# A nanobody against ribonuclease VapC

Target, ribonuclease VapC: MNRPFLIDSDVLIDYLKGFDLACDLMETHIDRIGLSVITIAEIRAGIKGREEEQAFEQFLSAIPHYDVTRTIAEMGGDWVRQFGRSHGVEIPDALIAATAATHNLELKTLNTKHYPMIKDLAQAYQKS

Starting nanobody: EVQLVESGGGLVQTGGSLRLSCTASGSIFSLYEMGWYRQVPGTQYELVAGIVTFSSPNYEDSVKGRFTISRDNAKNTLYLQMNSLKPEDTGMYYCAGKEFLRRPYSWGQGTQVTVSS

Predicted structure:
Amino acid sequence: MNRPFLIDSDVLIDYLKGFDLACDLMETHIDRIGLSVITIAEIRAGIKGREEEQAFEQFLSAIPHYDVTRTIAEMGGDWVRQFGRSHGVEIPDALIAATAATHNLELKTLNTKHYPMIKDLAQAYQKS
Amino acid sequence: EVQLVESGGGLVQTGGSLRLSCTASGSIFSLYEMGWYRQVPGTQYELVAGIVTFSSPNYEDSVKGRFTISRDNAKNTLYLQMNSLKPEDTGMYYCAGKEFLRRPYSWGQGTQVTVSS
């Protein structure tokens, strides 16, 4: 009934930095949010020190995560073959989309052009 | 729940300095988004300075260059260094913070700052 959300890196970064629209989205739907492990990897790659690392770990302890299974990996790979040349789809975004499809999650992203495999995808909010 | 205890207020002359401290019980999300707020009697609370772990500190325009927010995560303590104090800085100063997502917490009891001419 209430589809859980899968929060993409751009939305999560905005939230972590305290951007109002991302905070409103995340906090209004607190019981519905989750992350792909791909998104976890993307955030960790940008961590600048121990304070950020500890804060991110505490955030992660409060929400569900979705692993990349073999089924998700195969689905994502197939979408890179289908959309790679035409839309520039790369493995990380394809795996996020496959995670959303496999678990019936609503993807929350600002970068909708990276997800041609998801029909009727709207931006989570407008920043400008 | 997280408890916040402010200290360091007092009476000071115009141009003087004070350093406020806020100690948090527990180390968890209490350090995610924190700030110093003040209230002049008869007015609403205003954010004086804020700190978010993944961003630079922010300041109210009237205190920029005079106040510095910082924190020491090892001591679970938030600081406000207040220099070049003016009578309009007089008020009750509160430490407040916000946990990630699900855990709002109450403000501290406040510490009085009084700046005399």

All structures here are modelled, so every effect on binding is a prediction, not a measurement.

## The hydrophobic contacts of the three loops

The first mutant, p.Phe29Ser + p.Leu101Asn, is predicted to bind more weakly than the starting nanobody, which remains the incumbent, or best design so far. In the incumbent, CDR1's Phe29 rests against target Gln58. CDR3's Leu101 sits among target Tyr15, Met26, Ile30, Ile33 and Phe59, and its backbone hydrogen-bonds to Tyr15. A polar asparagine probably suits that greasy patch poorly, but the mutant has no reliable pose and neither swap can be singled out.

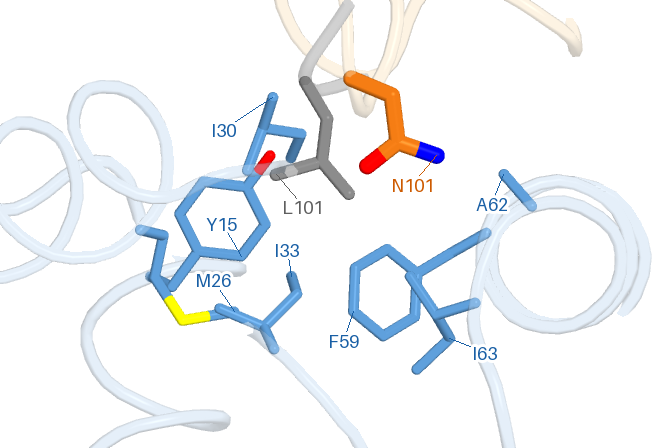
The p.Leu101Asn swap near target Tyr15, Met26, Ile30 and Phe59, with the old side chain gray, the new one orange and target residues blue. Dashes in these pictures mark polar contacts in a single prediction; the text counts only contacts that most of the models share.

With p.Ser27Asp + p.Phe100Tyr, the nanobody is less likely to bind, by the model. Binder Ser27 has no stable contact, whereas Phe100 in CDR3 lies against target Tyr15, Leu16, Ala55 and Phe59. Tyrosine adds a hydroxyl that may be costly to bury there, although the mutant's placement is too uncertain to tell.

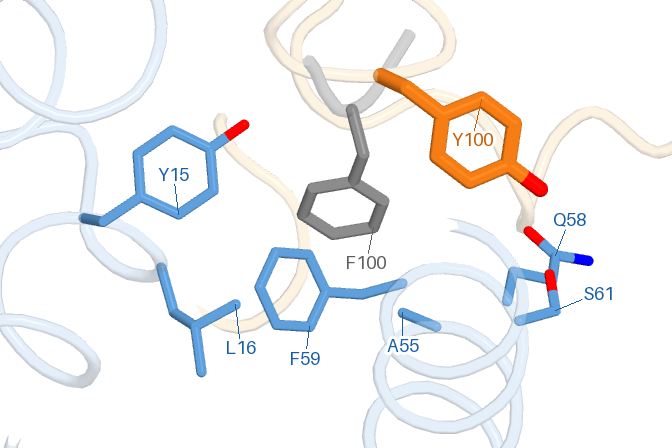
The p.Phe100Tyr swap, overlaid on the incumbent's pose beside target Tyr15, Leu16, Ala55 and Phe59.

The CDR1 pair p.Phe29Arg + p.Tyr32Phe is predicted to be harmful. One swap replaces the ring touching target Gln58 with a flexible, charged chain. The other removes the hydroxyl from a ring that only grazes target Tyr15 and Leu16. Without a dependable mutant structure, the cause stays open.

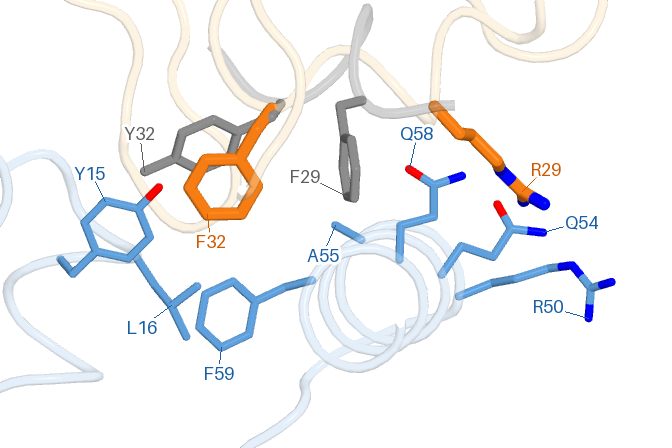
The p.Phe29Arg + p.Tyr32Phe swaps, overlaid on the incumbent's pose near target Tyr15, Leu16 and Gln58.

On its own, p.Phe54Leu is predicted to destabilize the complex. Phe54 in CDR2 spans target Leu16, Lys17, Glu52, Ala55 and Phe56, and with leucine there the model cannot place the nanobody confidently. Since leucine is also hydrophobic, the ring's size and flat shape probably matter.

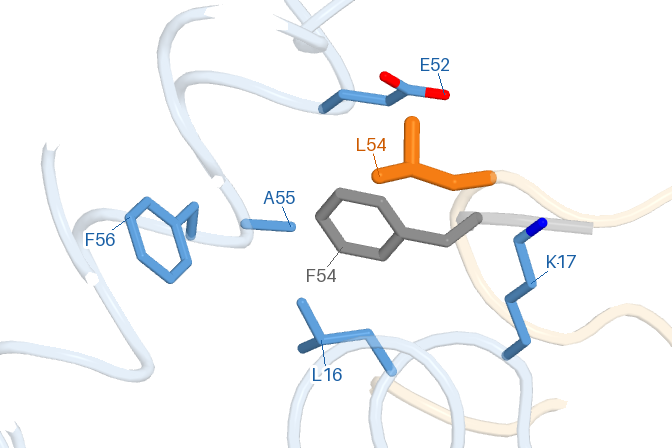
The p.Phe54Leu swap, overlaid on the incumbent's pose among target Leu16, Lys17, Glu52, Ala55 and Phe56.

Next, p.Phe100Met + p.Leu101Tyr is predicted to bind more weakly. The original CDR3 neighbors both touch target Tyr15 and Phe59. Moving the ring along by one position may spoil their joint fit, though no trustworthy pose emerges to show it.

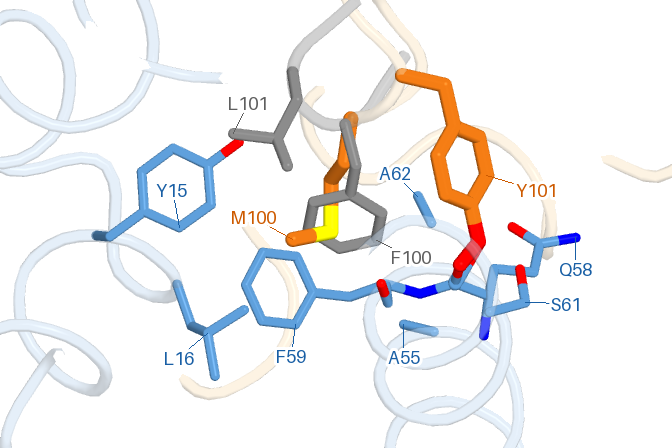
The p.Phe100Met + p.Leu101Tyr swaps beside target Tyr15, Leu16, Ala55 and Phe59.

The model rates p.Phe54Ile + p.Phe100Tyr as less likely to bind. Both original rings contact target Leu16 and Ala55, and their replacements' contacts are unresolved. Losing one ring and making the other more polar could each contribute.

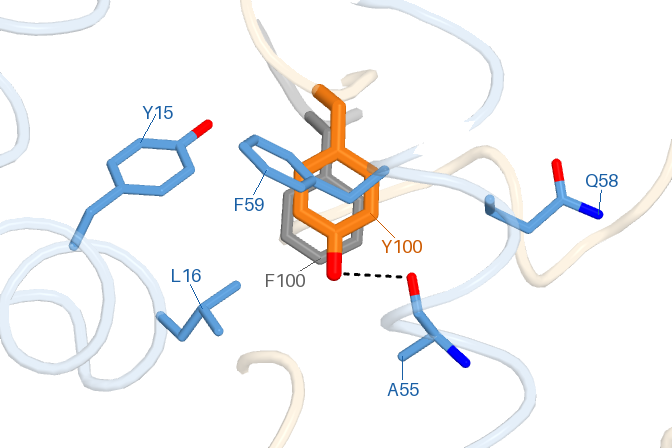
The p.Phe100Tyr swap with target Tyr15, Leu16, Ala55 and Phe59.

Combining p.Ser27Asp + p.Leu101Asn is predicted to be harmful. Again the mutant has no clear placement. Of the two original residues, only Leu101 steadily engages the target, so lost hydrophobic packing around target Met26, Ile30 and Phe59 is the likelier explanation.

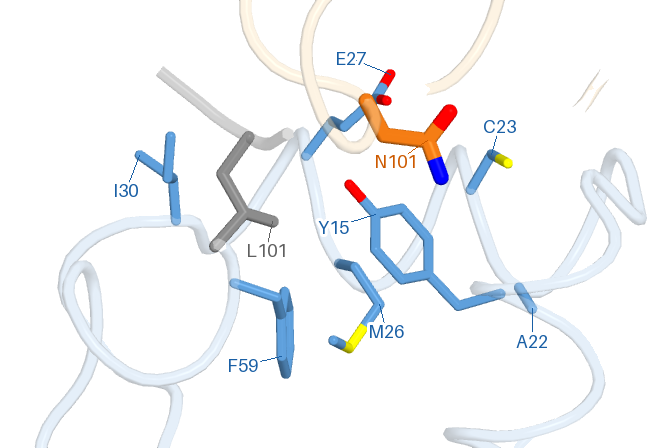
The p.Leu101Asn swap, overlaid on the incumbent's pose near target Tyr15, Met26, Ile30 and Phe59.

The single swap p.Phe54Pro is predicted to destabilize the complex. Proline is too short to replace a ring reaching from target Leu16 to Phe56, and it also constrains the loop's backbone. Either could matter, but the mutant's pose is too doubtful to distinguish them.

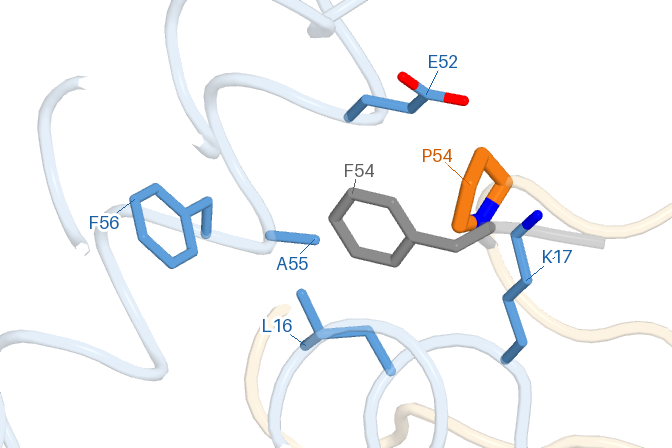
The p.Phe54Pro swap, overlaid on the incumbent's pose beside target Leu16, Lys17, Glu52 and Phe56.

## CDR1 and CDR2 against the target helices

The mutant p.Tyr32Leu is predicted to bind much more tightly. Where the tyrosine only brushes target Tyr15 and Leu16, leucine packs against both, suggesting that a compact, branched, nonpolar side chain fits this surface better. Other contacts shift too: binder Phe29 gains target Gln54 and Ala55, binder Thr53 leaves target Glu51 and Glu52, and binder Phe100 leaves target Leu16. This mutant becomes the incumbent.

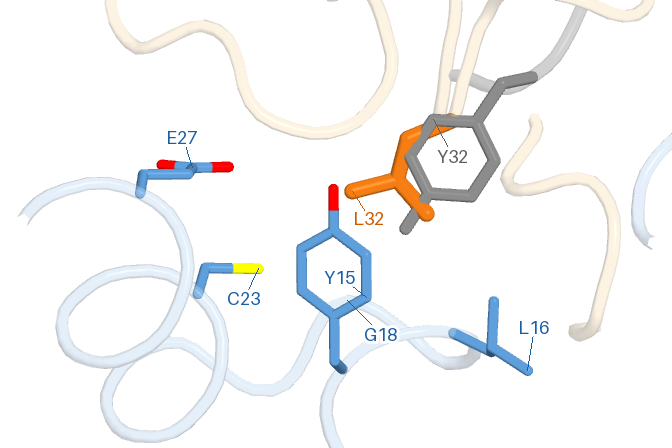
The p.Tyr32Leu swap near target Tyr15, Leu16, Cys23 and Glu27.

Adding p.Phe29Ser + p.Thr53Val is predicted to be helpful. The incumbent's Phe29 touches target Glu51, Gln54 and Ala55, of which serine keeps only Gln54. Binder Val53 retains threonine's contact with target Ala55 and adds Glu52, while framework Asn73 gains a hydrogen bond to target Gln54.

Valine has a methyl where threonine has a hydroxyl, which may improve packing against the helix, though the credit cannot be divided. Ser29's acceptance here also hints that p.Leu101Asn is the first mutant's problem. Both swaps carry forward.

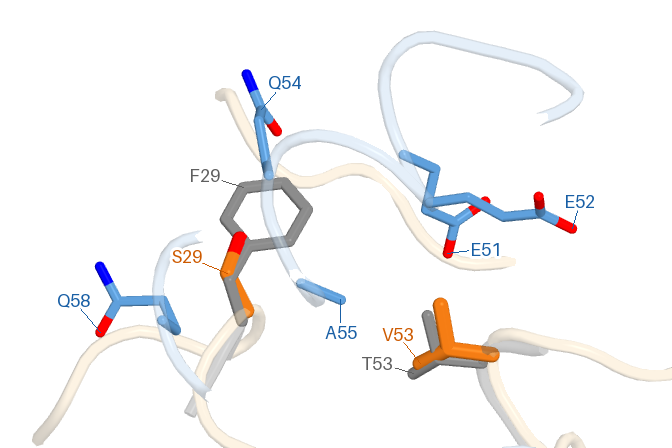
The p.Phe29Ser + p.Thr53Val swaps beside target Glu51, Glu52, Gln54 and Ala55.

## The polar rim

With p.Ser56Asp + p.Pro104Val, the nanobody is more likely to bind, by the model. Neither position holds a lasting target contact before or after. Elsewhere, binder Ser55 gains a hydrogen bond to the backbone of target Lys17, and binder Phe54 loses its contact with target Ala55. The loops may settle differently, but direct contacts do not explain the result. Both swaps join the incumbent.

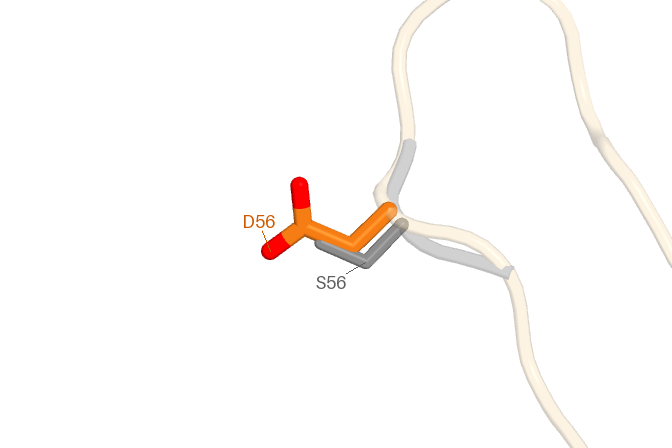
The p.Ser56Asp swap, with no target residue near enough to draw.

The pair p.Ser55Thr + p.Lys98Asn is predicted to destabilize the complex. Threonine leans on target Lys17 but lacks serine's hydrogen bond to its backbone. The binder's Lys98 forms a salt bridge with target Glu27, which the shorter, neutral asparagine scarcely reaches. Binder Arg103 also loses its hydrogen bond to target Thr28. These polar losses plausibly outweigh new packing between framework Arg71 and target Glu51, and the incumbent stands.

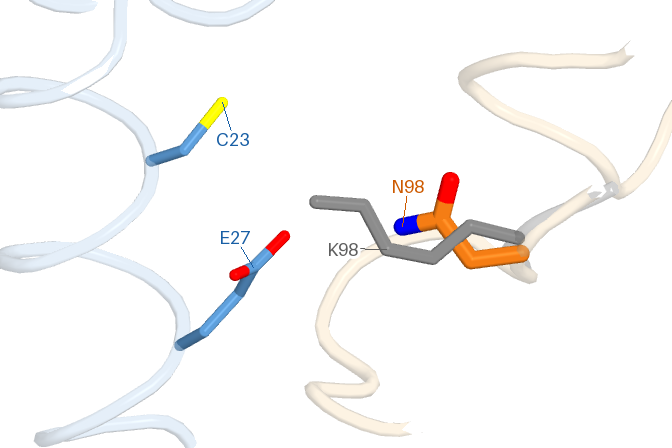
The p.Lys98Asn swap near target Cys23 and Glu27.

## The surface around target Leu16 and Phe59

The mutant p.Ser30Arg + p.Phe100Gly is predicted to bind far more weakly. Binder position 30 only skims target Gln58 with either side chain. Glycine makes a backbone hydrogen bond to target Tyr15 but gives up the ring's packing on target Tyr15, Ala55 and Phe59. Binder Leu32 also loses target Leu16, while binder Phe54 gains target Lys17. The missing ring is the likelier cause, though this pair does not isolate it.

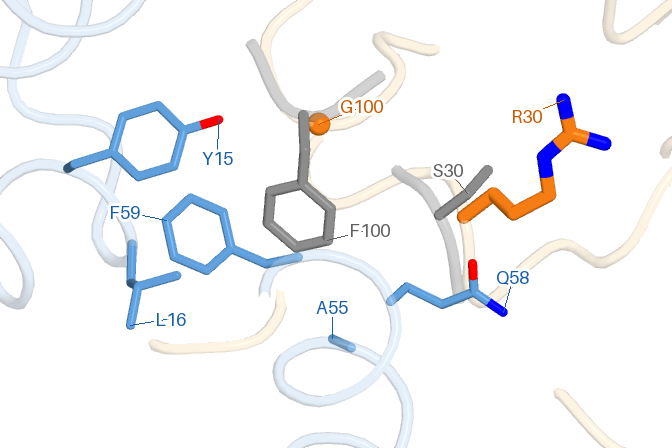
The p.Ser30Arg + p.Phe100Gly swaps with target Tyr15, Ala55, Gln58 and Phe59.

By itself, p.Phe54Asp is predicted to be very harmful. The incumbent's ring packs against target Leu16 and Glu52. Aspartate touches target Leu16 and Lys17, and even makes a backbone-to-backbone hydrogen bond with Leu16, but it puts a negative charge close to target Glu52. Repulsion probably compounds the loss of the ring common to every replacement tried here.

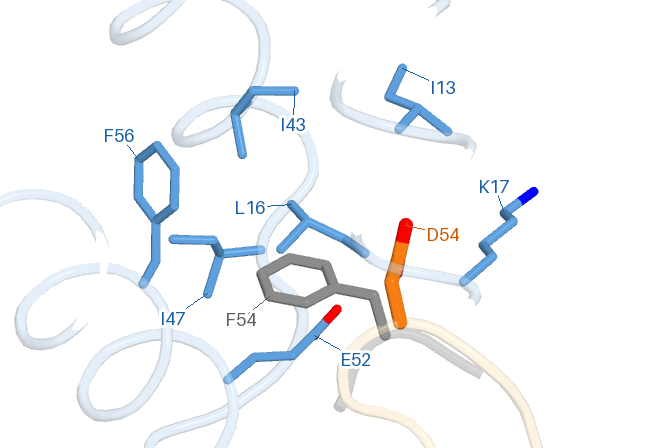
The p.Phe54Asp swap among target Leu16, Lys17, Glu52 and Phe56.

The model finds p.Phe100Glu far less likely to bind. Glutamate keeps contact with target Phe59, hydrogen-bonds to its backbone and touches target Gln58, but abandons target Tyr15 and Ala55. Binder Ser29 loses target Gln54 and binder Leu101 loses target Met26, although binder Phe54 gains target Lys17. As with glycine, a new hydrogen bond appears to be poor payment for a ring covering nonpolar surface.

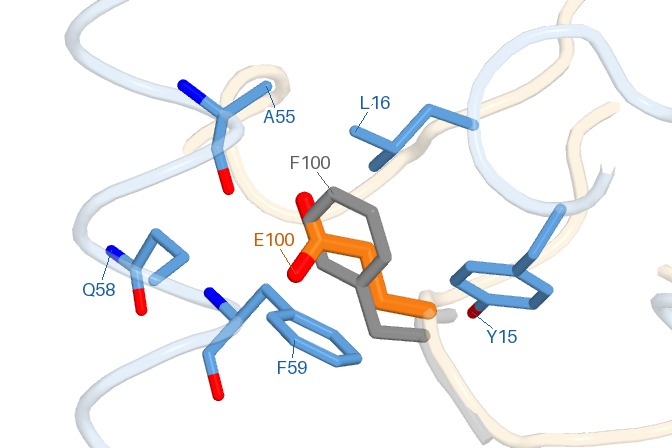
The p.Phe100Glu swap beside target Tyr15, Ala55, Gln58 and Phe59.

## The whole interface

The best design carries p.Phe29Ser + p.Tyr32Leu + p.Thr53Val + p.Ser56Asp + p.Pro104Val. It is predicted to bind much more tightly than the starting nanobody, and its interface is modelled with moderate confidence.

Final nanobody: EVQLVESGGGLVQTGGSLRLSCTASGSISSLLEMGWYRQVPGTQYELVAGIVVFSDPNYEDSVKGRFTISRDNAKNTLYLQMNSLKPEDTGMYYCAGKEFLRRVYSWGQGTQVTVSS

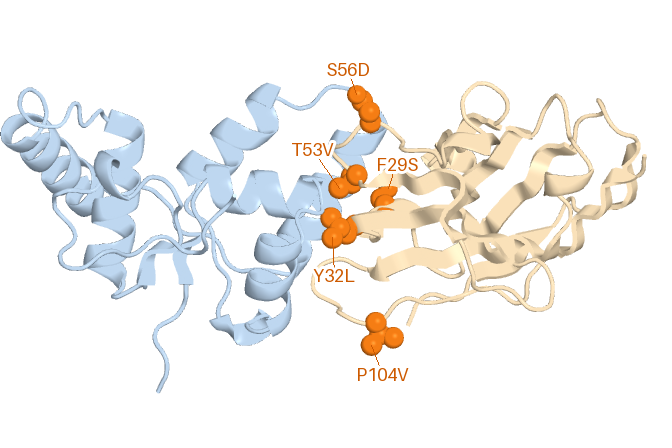
The final complex, with the target pale blue, the nanobody pale orange and side chains that differ from the start as orange spheres.

The predictions favor a hydrophobic center with closely matched shapes. That means phenylalanine at binder position 54, against target Leu16 and Glu52, and at position 100, against target Tyr15, Ala55 and Phe59. It also means leucine at binder position 32, against target Tyr15 and Leu16, and at position 101, against target Tyr15, Met26, Ile30 and Phe59. Single swaps support the first three, while the evidence for Leu101 comes only from pairs.

Around that center, the model favors keeping the polar links: binder Lys98 to target Glu27, binder Ser55 to the backbone of target Lys17, binder Asn73 to target Gln54, and binder Arg103 to target Thr28. The binder's Ser29 with Val53, and Asp56 with Val104, are favored as pairs.

Above all, the predictions argue against removing the rings at binder positions 54 and 100 or placing acidic side chains there, even when a hydrogen bond is gained. More tentatively, they discourage a polar or bulkier residue at binder position 101 and the loss of the positive charge at position 98.